# Editing a nanobody against an acyl-CoA-binding protein

The target was an acyl-CoA-binding protein from Comamonadaceae, a member of a family of small helical proteins that carry fatty acyl-CoA esters. The site lay across a face of its helices and took in the adjoining loops.

Target sequence: MSDLNTAFEAAKEAALNMSERPDNQTLLKLYGLYKQGAHGDNNEPKPGFTDFVASAKWNAWNQCKGMAQDDAKQQYIDMIQELL

The starting binder was a 126-residue nanobody: QVQLQESGGGLVQAGGSLTLSCAVSGLIRLIDVLGWFRQAPGKEREFVAAINTLNGKTYYTDSVKGRFTISRDNAKNTVFLQMNSLKPEDTAVYYCAAAAFLYYDTVYDAPDYYYWGQGTQVTVSS

A model of the two together, with the target as the first chain:
Amino acid sequence: MSDLNTAFEAAKEAALNMSERPDNQTLLKLYGLYKQGAHGDNNEPKPGFTDFVASAKWNAWNQCKGMAQDDAKQQYIDMIQELL
Amino acid sequence: QVQLQESGGGLVQAGGSLTLSCAVSGLIRLIDVLGWFRQAPGKEREFVAAINTLNGKTYYTDSVKGRFTISRDNAKNTVFLQMNSLKPEDTAVYYCAAAAFLYYDTVYDAPDYYYWGQGTQVTVSS
């Protein structure tokens, strides 16, 4: 197991313990980076228009399309560390 | 960091009603979904109902639609599952669960829920 993957899993758990809730823009960016790091490019169908949260999440992940998984993991880790 | 505690389980006759409660405590600021799952003996844990805490939208598995209602109090510290017209096939351990904004994709999938209660038994006799 690589050091990057270990740090990525640690950041996932650390995020659950943030002292303040980040604003929605920050949360969506974190979500997109997390999904890109964990799963790679978004190939999921776009959700129904009336589900605003699911649509926003889908779009945030889609904006990361093409980013290497390791780059997304590193950006996610860095951003979580900045918010702790 | 988040604790969930179910209550309200018990033995009830078919056709009866029961209300489950789940007390939620701890660092809840990143929790966006509260849900109920159930597990019957020899079966996998299955989705029952969920509520999105930001917008109040509710979700139900097909077999409970029209019979079960998920709700929460104004203080957001307790979620309820009102179970009406109970059937023997509703017999299960019922679990309260919570999902964080960052890590759930859908309210229906148990692996997307990070926090779980210990469960409360519901037994529906014929």

All structures and binding effects described here were computed, and none was measured. Residues are numbered sequentially along each chain, without an antibody numbering scheme. A script chose the edits, all in the binder, and each mutant was compared with its parent, the best design up to that point.

## CDR3 and the helical face

With Tyr103→Val, the binder was predicted to grip the target far worse. In the parent, this CDR3 tyrosine lay against the target's Lys12, Leu16, Tyr34 and Tyr76, and hydrogen-bonded to Tyr76 and the Lys12 backbone. The mutant had no reliable pose. Valine lacks both the ring's reach and its hydroxyl, so it probably could not do either job.

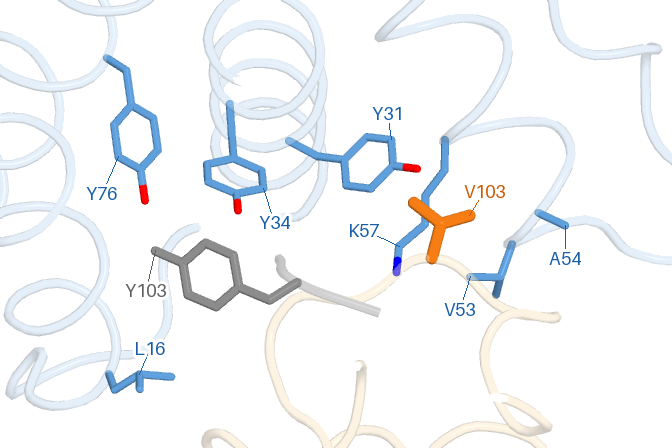
Tyr103→Val laid onto the parent's pose near target Leu16, Tyr34 and Tyr76, with the old side chain gray, the new one orange and target residues blue. In every panel, a dashed line is a polar contact in that particular model; only those that persist from model to model count as bonds in the text.

Next came Tyr114→Phe, and the computed verdict was neutral. Either ring at this CDR3 position rested on the target's Leu16, suggesting that the hydroxyl added little in this parent.

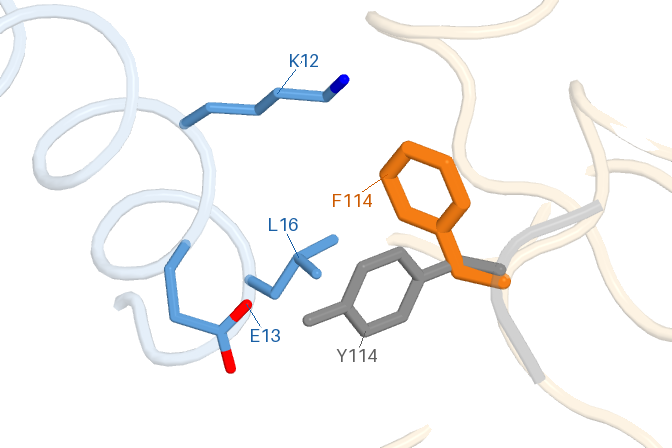
Tyr114→Phe beside target Lys12, Glu13 and Leu16.

The binding prediction for Tyr103→Ala with Tyr115→Phe was a large loss. No trustworthy pose emerged. The binder's Tyr115 had only grazed target Leu16, whereas alanine removed the ring that valine had already failed to replace. Position 103 was the likelier cause, though the edits were not separated.

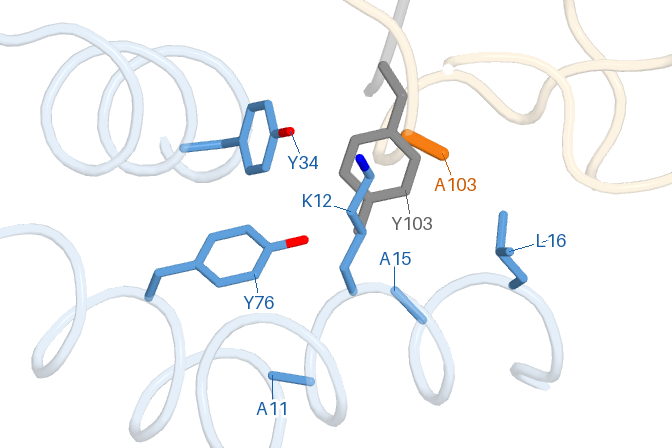
Tyr103→Ala among target Lys12, Leu16, Tyr34 and Tyr76.

## CDR1, CDR2 and the target's Arg21 loop

Asp32→Trp gave a binder with a far weaker predicted grip. The CDR1 aspartate had formed a salt bridge with target Arg21, and the mutant could not be placed with confidence. Losing the charge, adding a bulky ring, or both could have been responsible.

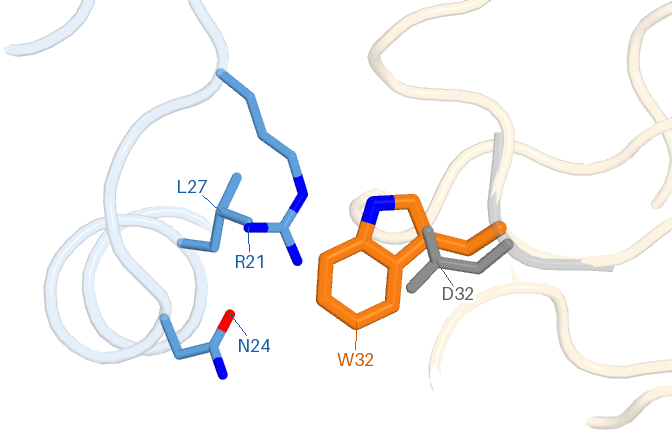
Asp32→Trp near target Arg21, Asn24 and Leu27.

For Leu30→Arg with Phe101→Tyr, the computed verdict was a large loss. The binder's Leu30, in CDR1, had nestled against target Met18 and Arg21, while its Phe101, in CDR3, had covered target Leu27, Leu28 and Lys57. Both edits brought polar groups to nonpolar contacts, but with no dependable pose, neither could be singled out.

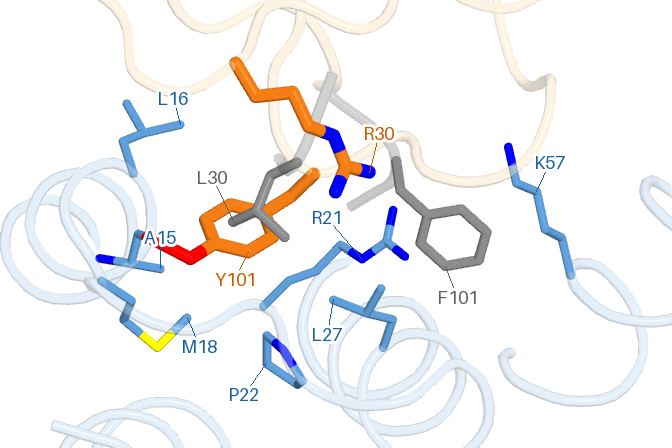
Leu30→Arg and Phe101→Tyr with target Met18, Arg21, Leu27 and Lys57.

The binding prediction for Leu54→Arg was a gain, and this mutant became the parent. The CDR2 leucine had hardly reached target Arg21, whereas the new arginine lay against it. That put two positive charges close together, which is normally unfavorable. Arginines can stack, however, and the closer packing may have outweighed the repulsion.

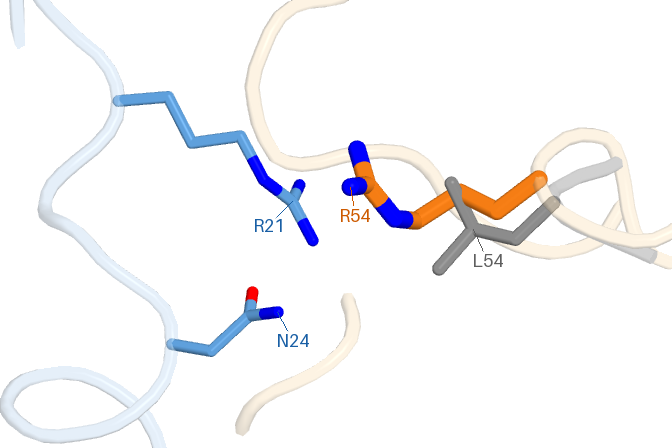
Leu54→Arg beside target Arg21 and Asn24.

With Arg29→Tyr, the binder was modelled to hold the target less well. Like the arginine, the tyrosine ran along target Ser19, Glu20 and Arg21 and hydrogen-bonded to the backbone at Ser19 and Arg21. It even added a bond to the Met18 backbone. But the binder's neighboring Leu30 lost its hold on Met18 and Arg21, so the ring may have been accommodated at that residue's expense.

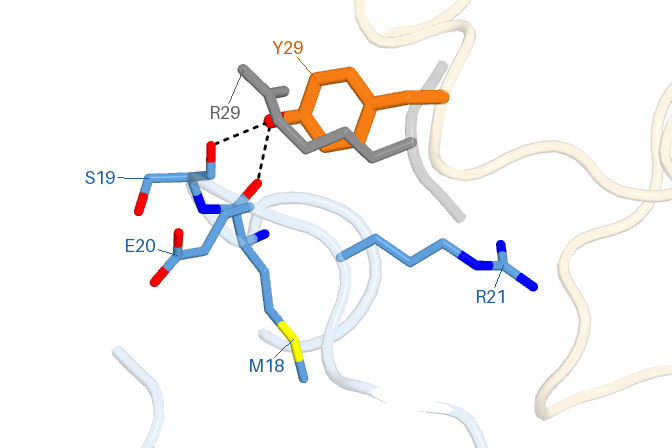
Arg29→Tyr along target Met18, Ser19, Glu20 and Arg21.

## The middle of CDR3

Phe101→His drew a computed verdict of a large loss. Histidine still touched target Leu27, Leu28 and Lys57 and kept the backbone hydrogen bond to Lys57, so the contacts alone did not explain the drop. Plausibly, a smaller, more polar ring was a poor partner for two leucines.

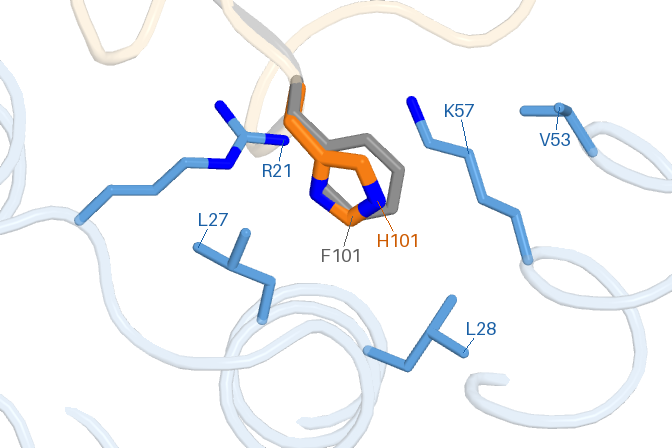
Phe101→His against target Leu27, Leu28 and Lys57.

The binding prediction for Leu102→Ile with Tyr104→Asp was a steep loss. The binder's Leu102 had fitted against target Leu27, Leu30 and Tyr31, and the backbone of Tyr104 had bonded to target Lys57. The mutant found no convincing pose. Isoleucine branches nearer the backbone and aspartate swaps a ring for a charge, so either might have unsettled the loop.

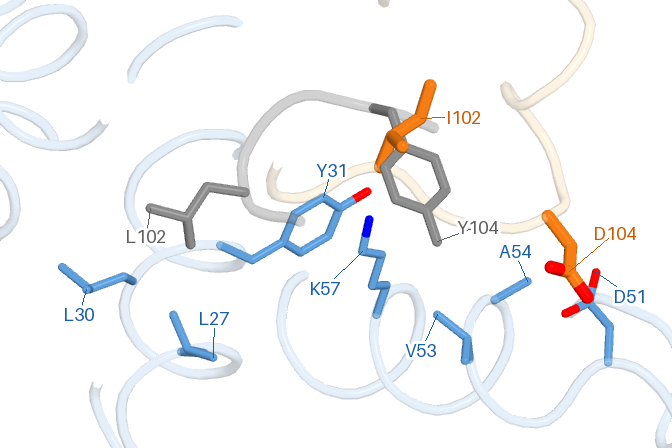
Leu102→Ile and Tyr104→Asp laid onto the parent's pose near target Leu27, Leu30, Tyr31 and Lys57.

## Around the target's Leu16

With Ile28→Asn and Arg29→Val, the binder was predicted to grip better, and both edits were carried forward. The CDR1 isoleucine had made no lasting contact, but asparagine touched target Leu16 and bonded to its backbone. Valine gave up the target's Ser19 and settled against Met18, Glu20 and Arg21, keeping the backbone bond to Arg21.

Nearby, the binder's Leu30 traded target Arg21 for Ala15, its Tyr104 gained packing against target Lys57, and its Leu27 left target Asn17. The loop seemed to have reseated, a change that could not be credited to either edit alone.

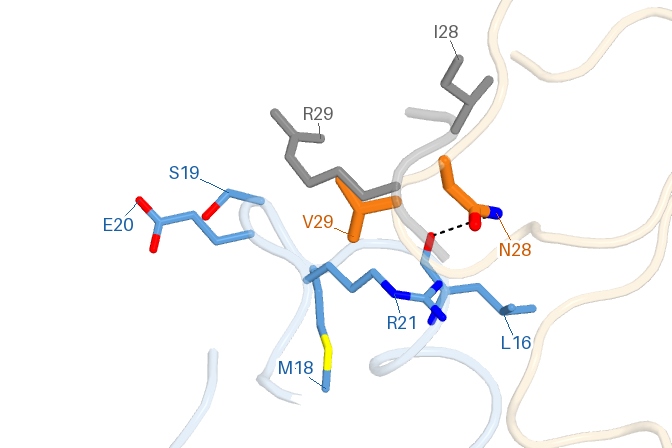
Ile28→Asn and Arg29→Val beside target Leu16, Met18, Glu20 and Arg21.

For Tyr114→Arg, the computed verdict was a gain, making it the new parent. By this stage the tyrosine was hydrogen-bonding to target Glu13 as well as resting on Leu16. Arginine gave up that packing and formed a salt bridge with Glu13. A charged partner apparently suited the glutamate better than a neutral one.

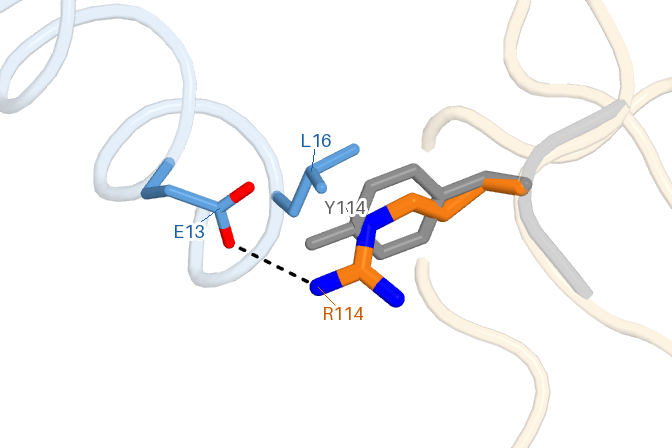
Tyr114→Arg next to target Glu13 and Leu16.

The binding prediction for Asn28→Val with Val29→Gln was a large loss. The binder's Asn28 only brushed target Leu16 in this parent, and valine made no stable contact. Glutamine bonded to the target backbone at Met18 and Ser19 but lost the packing that Val29 had supplied.

The binder's Leu30 shifted from target Ala15 back to Arg21, and its Gln1 and Leu27 picked up target Asn17. In CDR2, Tyr59 lost the hydrogen bond and packing it had acquired with target Asp51. Together, the edits seemed to have traded a close fit for less useful polar contacts.

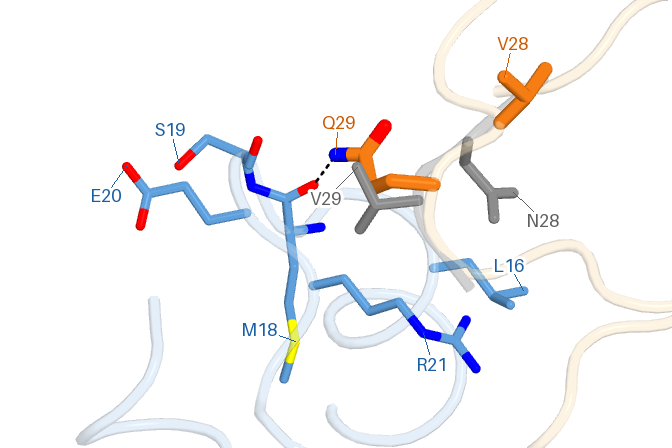
Asn28→Val and Val29→Gln near target Leu16, Met18, Ser19 and Arg21.

## Across the three binding loops

With Asp105→Tyr, the binder's predicted grip weakened. The CDR3 aspartate had made a hydrogen bond to target Tyr31 and a salt bridge with Lys35. Tyrosine lay instead against target Ala54, Lys57 and Trp58. The binder's Asn28 regained its bond to the target's Leu16 backbone, but Tyr59 let go of target Asp51. The new packing apparently did not repay the lost polar pairs.

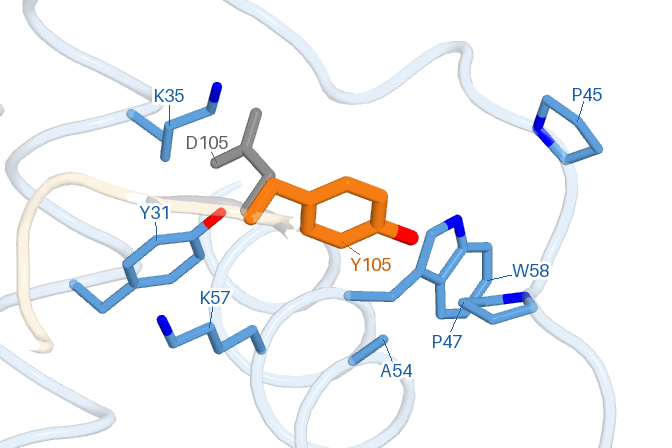
Asp105→Tyr among target Tyr31, Lys35, Ala54, Lys57 and Trp58.

Val29→Tyr received a computed verdict of a loss. The ring added packing and a hydrogen bond at target Ser19, but neither it nor the binder's Leu30 now packed against target Met18. Tyrosine here had cost Leu30 that contact in two different parents, strengthening the inference that it disturbed its neighbor.

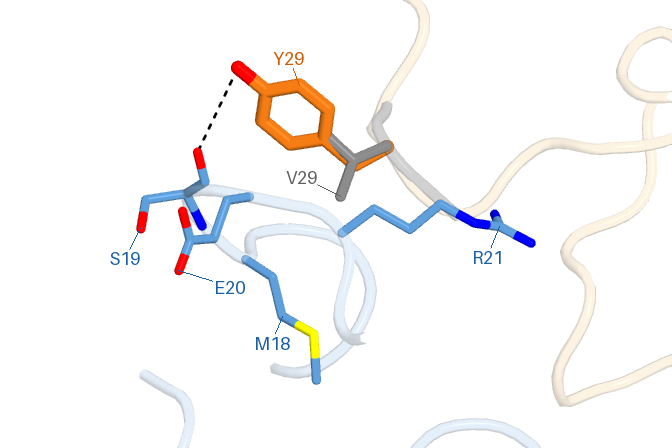
Val29→Tyr along target Met18, Ser19, Glu20 and Arg21.

The binding prediction for Arg54→Gln with Tyr104→Phe was a loss. Glutamine stayed against target Arg21 without the like charge. Phenylalanine kept the backbone bond to target Lys57 but no longer packed against it, and the binder's Tyr59 again parted from target Asp51. The lost contacts may have mattered, though the cost could not be divided between the edits.

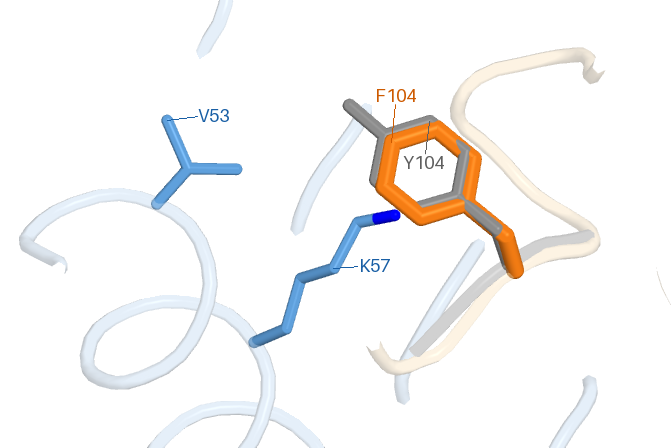
Tyr104→Phe near target Val53 and Lys57.

With Val107→Pro, the binder was predicted to grip about as well as before, and the parent was kept. Neither residue at this CDR3 position made persistent contact with the target. The binder's Asn28 and Arg114 both gained contact with target Leu16, without evident benefit.

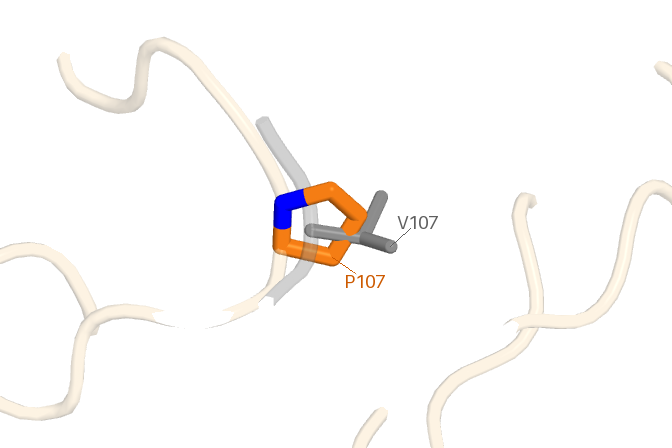
Val107→Pro, with no target residue close enough to be drawn.

For Tyr103→Trp, the computed verdict was a loss. Tryptophan packed against target Lys12, Glu13 and Leu16, but lost Tyr34 and the hydrogen bonds to Tyr76 and the Lys12 backbone. The binder's Leu102 also slipped off target Leu27. Unlike valine, the large ring preserved a pose, suggesting that bulk did part of the job while tyrosine's shape and hydroxyl did the rest.

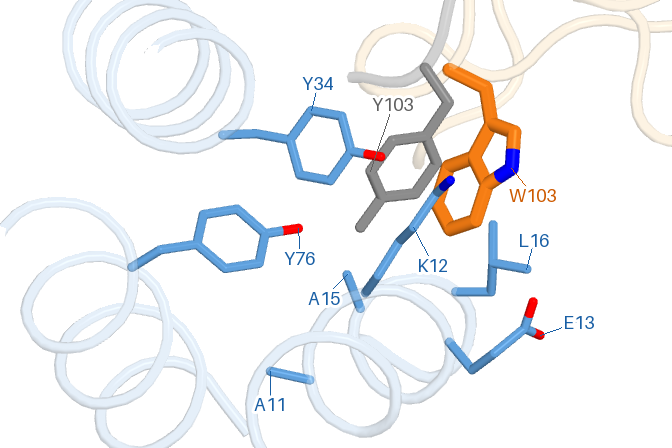
Tyr103→Trp among target Lys12, Glu13, Leu16, Tyr34 and Tyr76.

The binding prediction for Asn28→Ser was a loss. Serine touched target Leu16 and bonded to its backbone, where the parent's asparagine only skimmed it, and the binder's Val29 gained target Ser19. These local contacts did not explain the result. The more distant loss of the binder's Tyr59 contact with target Asp51 may have contributed.

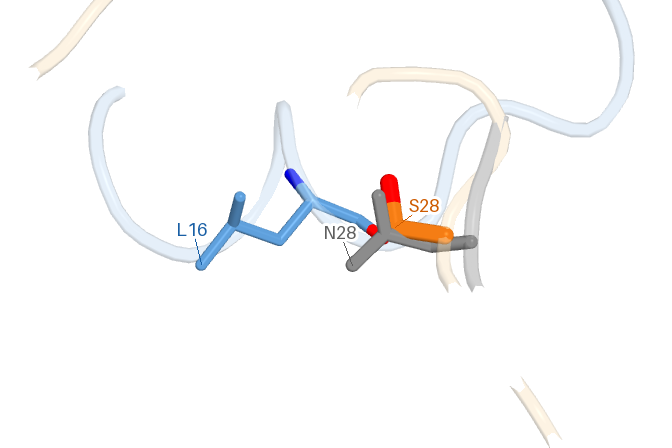
Asn28→Ser beside target Leu16.

With Arg54→Ile, the binder's modelled grip was about the same, so the arginine stayed. Isoleucine also packed against target Arg21, and the binder's Arg114 picked up target Leu16. The earlier gain over leucine therefore probably came from making contact with Arg21, with no need for a positive charge.

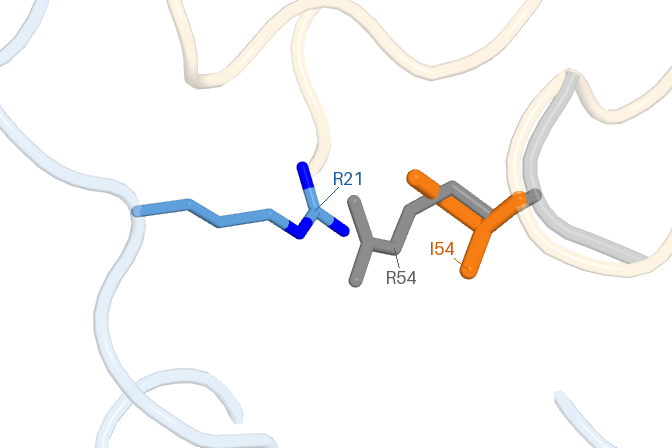
Arg54→Ile against target Arg21.

## The whole interface

The best design carried Ile28→Asn, Arg29→Val, Leu54→Arg and Tyr114→Arg. It was predicted to bind far better than the starting nanobody, with a confidently modelled interface.

Final sequence: QVQLQESGGGLVQAGGSLTLSCAVSGLNVLIDVLGWFRQAPGKEREFVAAINTRNGKTYYTDSVKGRFTISRDNAKNTVFLQMNSLKPEDTAVYYCAAAAFLYYDTVYDAPDYRYWGQGTQVTVSS

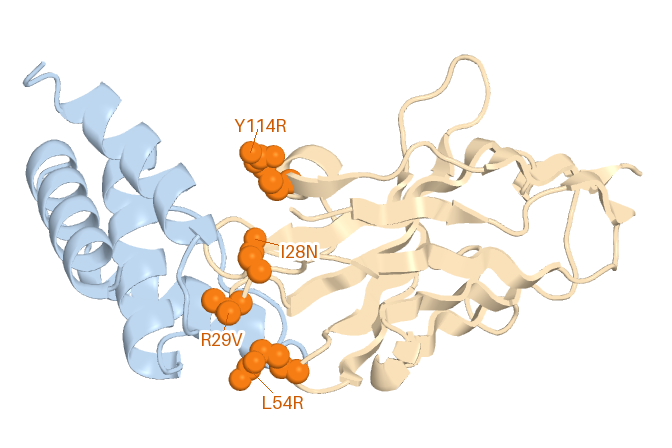
The final complex, with the target pale blue, the binder pale orange and the side chains that differ from the start shown as orange spheres.

## What this target wants from a binder

The predictions favored a core built on CDR3. Binder position 103 preferred tyrosine, which could both pack and hydrogen-bond between target Lys12 and Tyr76. Position 101 preferred a nonpolar phenylalanine over target Leu27 and Leu28. The binder's Leu30, Leu102 and Tyr104 added packing, although they were only ever changed in paired edits.

Around that core, the predictions favored complementary charges: the binder's Asp32 opposite target Arg21, Asp105 opposite Lys35, and Arg114 opposite Glu13. In CDR1 they favored asparagine at 28 with a compact valine at 29. In CDR2, arginine or isoleucine served at 54 against target Arg21. Several mutants with weaker predicted binding had lost the binder's Tyr59 contact with target Asp51, so it looked worth preserving.

The predictions argued against small residues or tryptophan at binder position 103, histidine at 101, tyrosine at 29, and aromatic rings in place of either salt-bridging aspartate. They also gave little reward for an extra hydrogen bond at the target's edge when it came at the cost of established packing.